Q: The target is the medium/long-chain acyl-CoA thioesterase YigI from Pseudomonadota.

Target sequence: MTASLAHAVPAEPEPLSAARAGAIATSFSRQGLMRTFGAELARVQRGEVELAMPWSEDVTQQHGFFHGGVVGALADSACGYAALTLVGEDEAGLTAEYKINLLSPAQGERLVAVGRVLKPGRTLIVAQGDVYVEQQGRRKPVATMLMTLCVVKTLGHV

Starting minibinder: MKSYDELLAEKTKKELKELRKNNPDAYLFVRTPKGGTFFFEPPKPGEDVDKSIEKQMKAFREFLKR

Here is the predicted structure of the unmutated complex.
């Protein structure tokens, strides 16, 4: 218990700066797998990121649905970038583990993953990824992911 | 009658309005037919939200013309 200053009101977290949001967009654009998917960064805020990708024959399983591995990869990236919004410029989050539950067939014209940080620890970050298919503007949940990331120092690279 | 750019702008404005209600500090990224990406920033501190949306939609429509 500190004795020097009273804790009057919890500090509000600062919004993500434009420079940091731009750096995240640049990092995303360098991911070869996301380019292969045709995936796009849709929105970014502190602790939450949304990615989206179109349906194509190149990303399907044998019945024309989004492949479960593709669903997992989009969720993994959404969670990873959500964590990246909360670490310092000289830090990164490395995936330690995740579990994914595939809840429904991923049939639709577009796949959307929303990554949200649940616990922003100094050493460990826990994030949840929720994946949806979109059809005619409506979203249906198809997967949920729970991910643990380890915070590590970088050499100024993200 | 409506051009693709007008349809995209109308869709984007709806998305931006919804975003400011639900996630006021979020950045919205929109890829356009020309292959570029336009960024919508959160309102500046003290800035009126509706005016911020109008200002950025004007800039977006100009971006689409180029």

A: All structures here are computer models, and their effects on binding are predicted, not measured.

Q: What happens with Y to Q at binder position 27?

A: Y27 lies against target L16, S17, A18 and A21, hydrogen-bonds to the backbone of the first three, and pairs its own backbone with V44. With glutamine, predicted binding is far weaker. No reliable binding arrangement emerges, suggesting that the aromatic side chain anchors the binder.

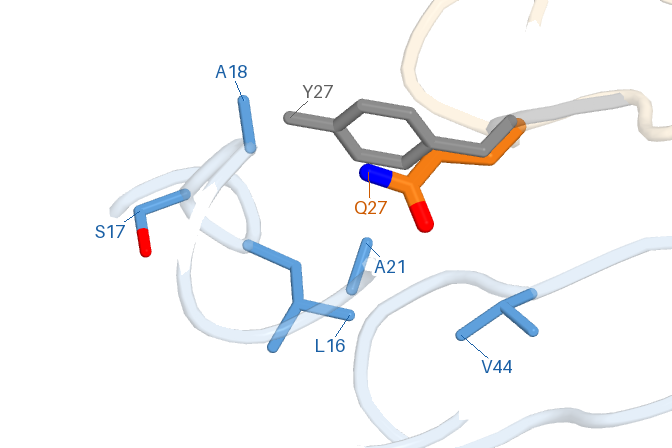
Y to Q at position 27, overlaid near target L16, S17, A18, A21 and V44, with the old side chain gray, the new one orange and target residues blue. The close-ups each come from a single predicted structure, whose polar contacts are dashed; the text follows the consensus of the predictions, so the two can differ.

Q: What about A to E at position 26, L to F at 28 and F to L at 29?

A: A26 touches target Q45, L28 grazes target A42, and F29 covers target A25, L41, A42 and V44 while pairing backbones with A42. This design underperforms badly in silico and cannot be placed with confidence. Losing the ring may matter, but no replacement is isolated.

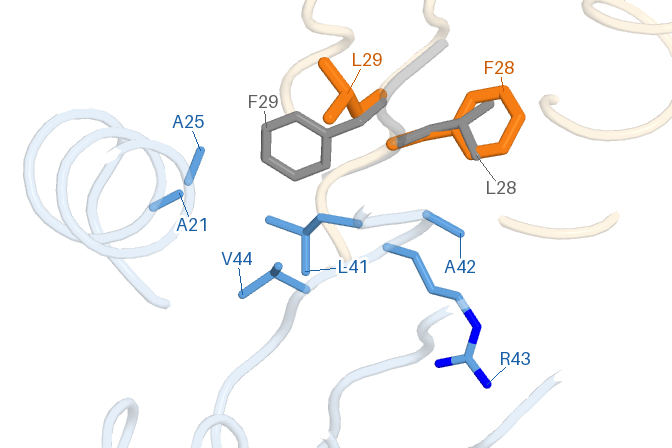
F to L at 29 and L to F at 28, overlaid near target A25, L41, A42 and V44.

Q: And L to E at position 28, R to K at 31 and T to I at 37?

A: L28 brushes target A42, R31 rests against target E40, and T37 has no lasting contact. The modelled interface deteriorates sharply, leaving no dependable structure from which to assign blame.

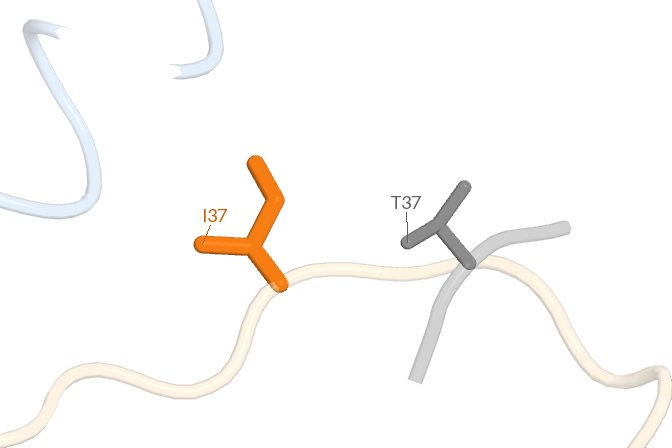
T to I at 37, overlaid with no target residue nearby.

Q: How about L to V at position 19, Y to K at 27 and R to A at 31?

A: L19 just reaches target R43, Y27 holds target L16 through A18, and R31 meets target E40. These replacements are expected to reduce affinity greatly. The binder's placement becomes uncertain, and losing tyrosine could be enough to explain that.

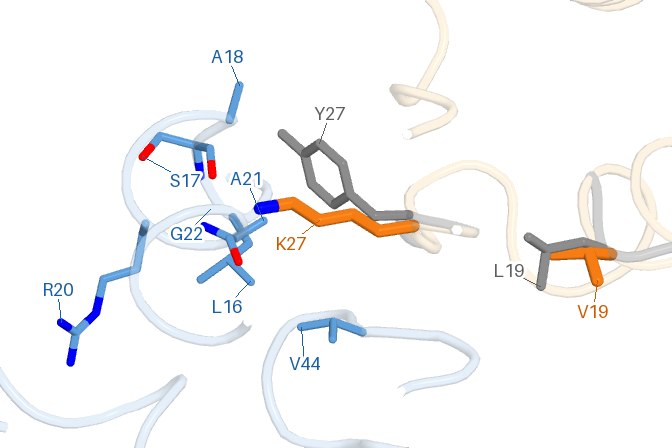
Y to K at 27 and L to V at 19, overlaid near target L16, A18, A21 and V44.

Q: Suppose we take A to I at position 26, Y to S at 27 and R to P at 31?

A: The old residues contact target Q45, the patch around A18, and E40, respectively. Predicted binding is much weaker, with no convincing docked structure. Serine probably lacks tyrosine's reach, and proline may disturb the strand.

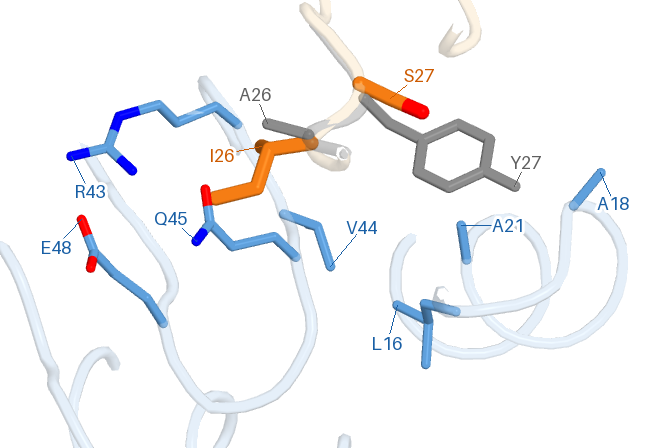
Y to S at 27 and A to I at 26, overlaid near target A18, A21, V44 and Q45.

Q: What of D to W at position 25, A to L at 26 and F to M at 29?

A: D25 touches target P15, A26 meets target Q45, and F29 covers the nonpolar patch around target L41. The design underperforms severely in silico. It finds no reliable placement despite retaining Y27, perhaps because the loop is crowded or methionine substitutes poorly for a flat ring.

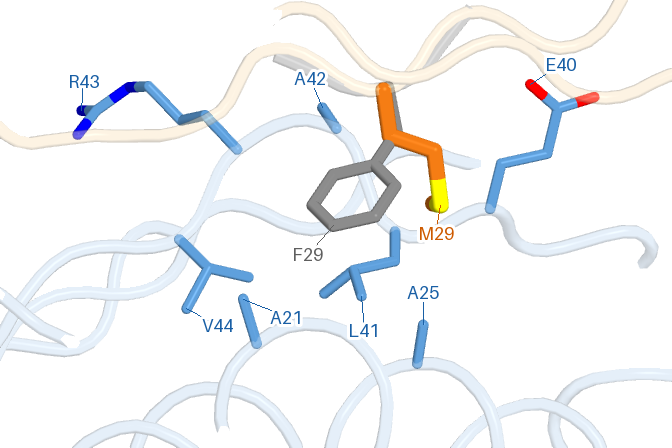
F to M at 29, overlaid near target A25, L41, A42 and V44.

Q: And N to Q at position 23, D to N at 25 and G to K at 36?

A: In the binder's loop, N23 hydrogen-bonds to target Q45 and D25 touches target P15. G36, in the second strand, has no steady contact. Predicted binding is stronger, and this becomes the incumbent.

Q23 hydrogen-bonds to target R43 and E48, N25 touches target P13 and P15, and K36 stays unengaged. F29 also gains target A21, and F39 gains target G22. Glutamine's extra reach may help, though the credit cannot be divided.

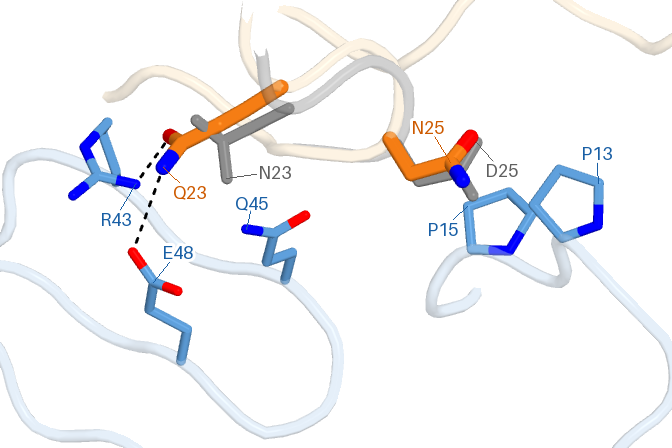
D to N at 25 and N to Q at 23, with target P13, P15, R43, Q45 and E48.

Q: From there, what about Q to R at position 23, Y to L at 27 and R to V at 31?

A: Q23 bonds to target R43 and E48, Y27 to the target backbone from L16 to A18, and R31 touches target E40. The modelled interface deteriorates greatly, with no trustworthy arrangement. Leucine cannot make side-chain hydrogen bonds, and arginine might repel target R43.

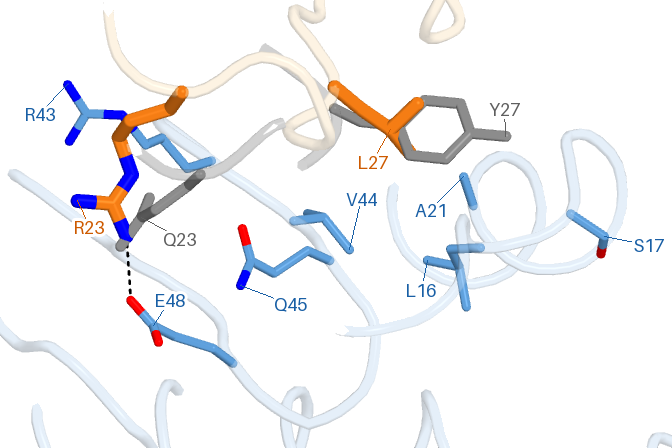
Y to L at 27 and Q to R at 23, with target L16, S17, R43 and E48.

Q: How do R to K at position 31, F to P at 39 and L to Q at 64 fare?

A: R31 meets target E40 and F39 meets target G22, while L64, in the second helix, has no regular partner. This design outperforms the incumbent in silico and takes its place.

K31 still touches target E40, but neither P39 nor Q64 makes a steady contact. Q23 gains target Q45, P24 gains target E12, and F29 loses target A21. These shifts do not clearly explain the improvement.

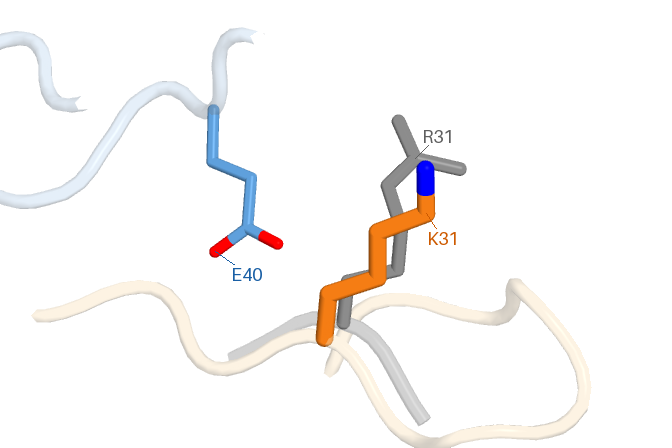
R to K at 31, with target E40.

Q: What about Q to W at position 23, N to M at 25 and F to Y at 29?

A: Q23 bonds to target R43 and E48. N25 touches target P15 and, in this incumbent, bonds to the target's P13 backbone. F29 covers the patch around target L41. Predicted binding is far weaker, and the binder's position is unresolved. Lost loop hydrogen bonds or a hydroxyl in nonpolar surroundings could be responsible.

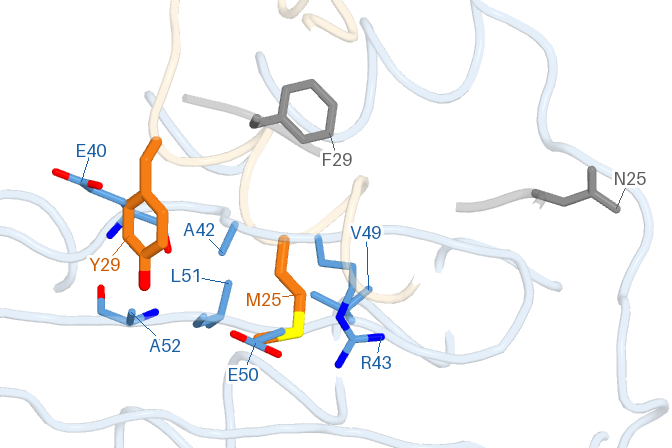
F to Y at 29 and N to M at 25, overlaid near target E40, A42 and R43.

Q: And P to M at position 39 alone?

A: P39 sits in the second strand without a lasting target contact. The modelled interface improves, making this the incumbent. M39 settles against target A18 and A21, although the binder's loop loses the Q23 contact with target Q45, the P24 contact with target E12 and the bond to target P13. A flexible nonpolar chain plausibly suits those small helix residues, and removing proline may also help the strand.

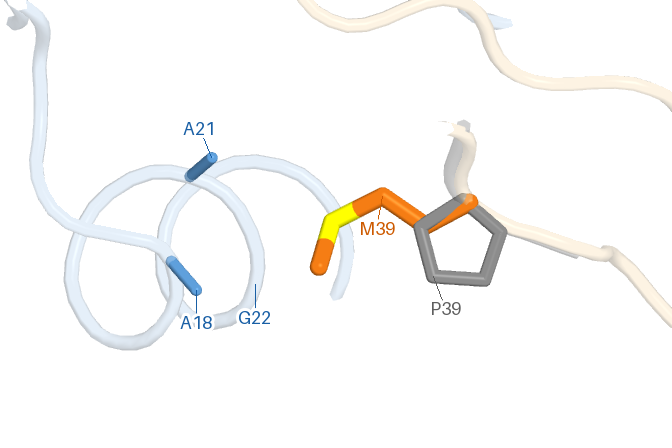
P to M at 39, with target A18, A21 and G22.

Q: What does R to A at position 20 do?

A: Binder R20, in the first helix, has no consistent target contact. Predicted binding is essentially unchanged, so the incumbent stays. Alanine makes no steady contact either, and Q23 and A26 gain packing against target R43 without evident benefit.

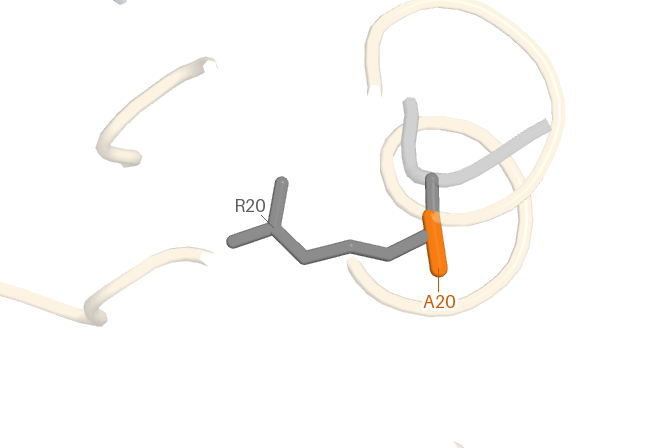
R to A at 20, with no target residue nearby.

Q: And S to T at position 3, K to R at 55 and R to K at 61?

A: None of these steadily touches the target. The design performs about equally in silico and is not kept. The replacements are conservative and remain outside the interface, which probably explains it.

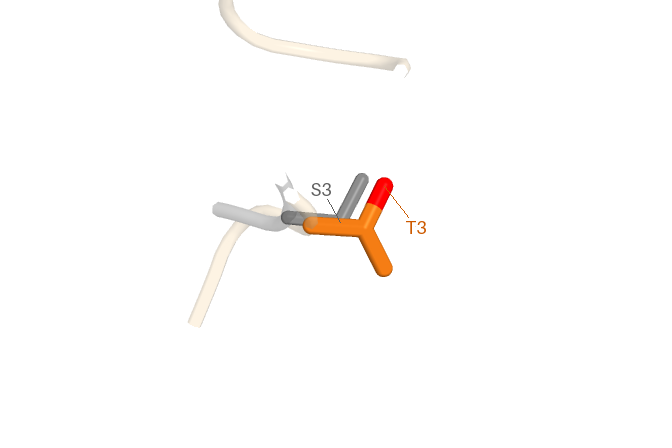
S to T at 3, with no target residue nearby.

Q: How about M to S at position 39?

A: M39 lies against target A18 and A21. This replacement is expected to reduce affinity. Serine loses both contacts, and although N25 regains its bond to target P13 and P42 reaches target P15, these do not compensate. Methionine's benefit therefore seems to involve its own packing, beyond simply removing proline.

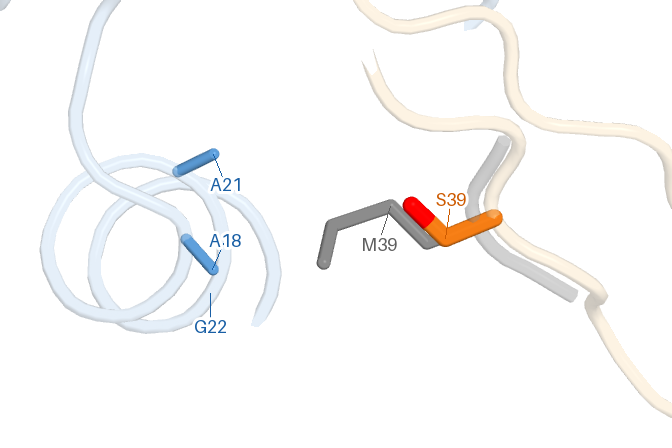
M to S at 39, with target A18, A21 and G22.

Q: What follows from Q to L at position 23, A to N at 26 and F to W at 29?

A: Q23 bonds to target R43 and E48, A26 touches target Q45, and F29 covers the patch around target L41. The design underperforms by a wide margin in silico.

N26 hydrogen-bonds to target R43, W29 keeps the backbone pairing, and K31 forms a salt bridge with target E40. However, L23 loses glutamine's bonds, N25 leaves target P15, and M39 leaves target A18 and A21. Those losses apparently outweigh the gains.

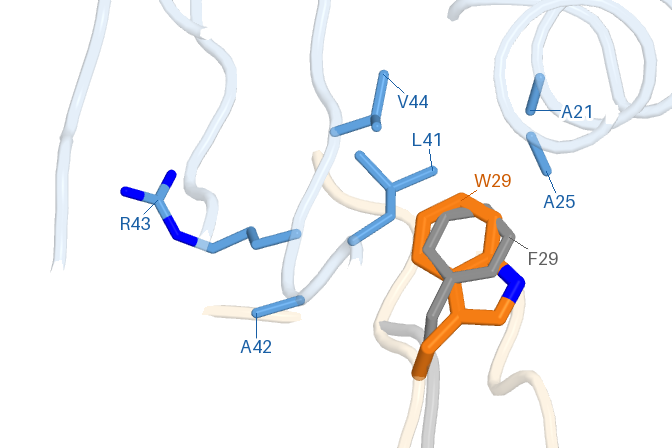
F to W at 29, with target A21, A25, L41, A42, R43 and V44.

Q: And L to I at position 28, K to R at 31 and M to F at 39?

A: L28 skims target A42 and R43, K31 meets target E40, and M39 covers target A18 and A21. Predicted binding is much weaker. I28 still grazes target A42 and R31 keeps target E40, but F39 has no steady contact. The rigid ring may fit poorly here, though the other replacements could contribute.

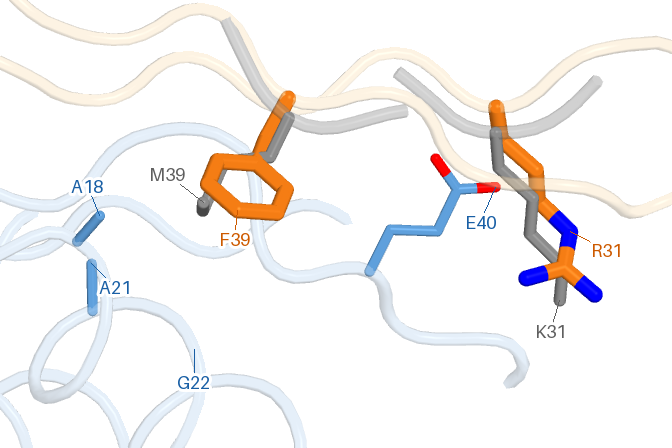
M to F at 39 and K to R at 31, with target A18, A21, G22 and E40.

Q: What about L to A at position 19, L to R at 28 and E to D at 41?

A: L19 rests against target R43, L28 skims target A42 and R43, and E41 brushes target A18. The modelled interface deteriorates. D41 behaves much as before, but A19 loses its contact and R28 presses against target R43, where like charges probably repel. The Q23 bond to target R43, the Y27 bond to target S17 and the N25 contact with target P15 also disappear.

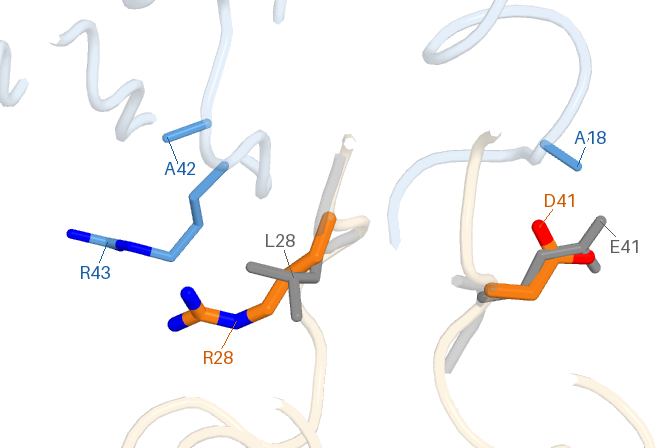
L to R at 28 and E to D at 41, with target A18, A42 and R43.

Q: And N to H at position 25, F to W at 29 and K to D at 31?

A: The old residues meet target P15, the patch around L41, and E40, respectively. This combination is expected to reduce affinity sharply. H25 keeps target P15, while W29 spreads onto target A21 and R43, and M39 loses target A18 and A21. Both designs with W29 lose that methionine packing, suggesting that the larger ring displaces it. D31 also puts a negative charge beside target E40, a likely repulsion.

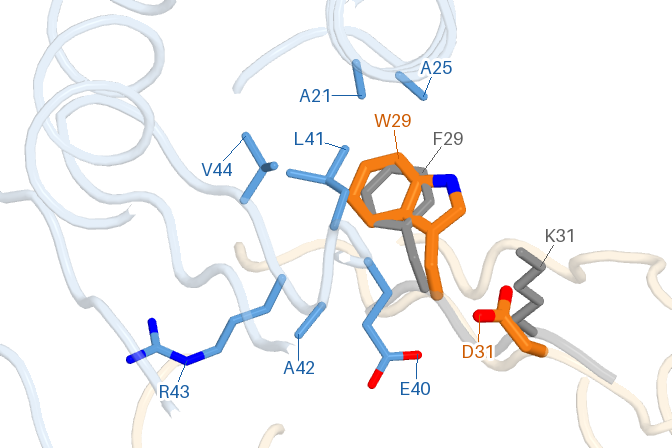
F to W at 29 and K to D at 31, with target A21, A25, E40, L41 and R43.

Q: Which design is best overall?

A: It is the incumbent carrying N to Q at 23, D to N at 25, R to K at 31, G to K at 36, F to M at 39 and L to Q at 64. Its predicted binding is far stronger than the starting design's, and its interface is modelled with confidence.

Final sequence: MKSYDELLAEKTKKELKELRKNQPNAYLFVKTPKGKTFMFEPPKPGEDVDKSIEKQMKAFREFQKR

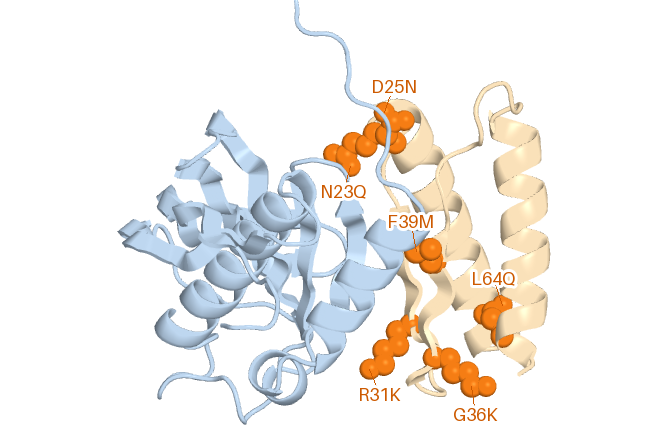
The final complex, with the target pale blue, the binder pale orange and side chains that differ from the start as orange spheres.

Q: What does this target want from a binder?

A: The predictions favor a strand that pairs with the target backbone at A42 and V44 and carries two aromatic residues. Tyrosine at 27 combines packing with hydrogen bonds to target L16 through A18, and phenylalanine at 29 covers target A25, L41, A42 and V44. Every design replacing either fares far worse, although only position 27 is changed alone.

Beside that core, they favor flexible, nonpolar methionine at 39 against target A18 and A21, a preference supported by single replacements. With less direct evidence, they favor glutamine at 23 bonding to target R43 and E48, asparagine at 25 on target P15, small alanine at 26 by target Q45, leucine at 19 against target R43, and lysine at 31 beside target E40.

They disfavor serine or proline in place of M39. The combined replacements also argue against a ring at 39, tryptophan at 29, a positive charge at 28 next to target R43, and a negative charge at 31 next to target E40.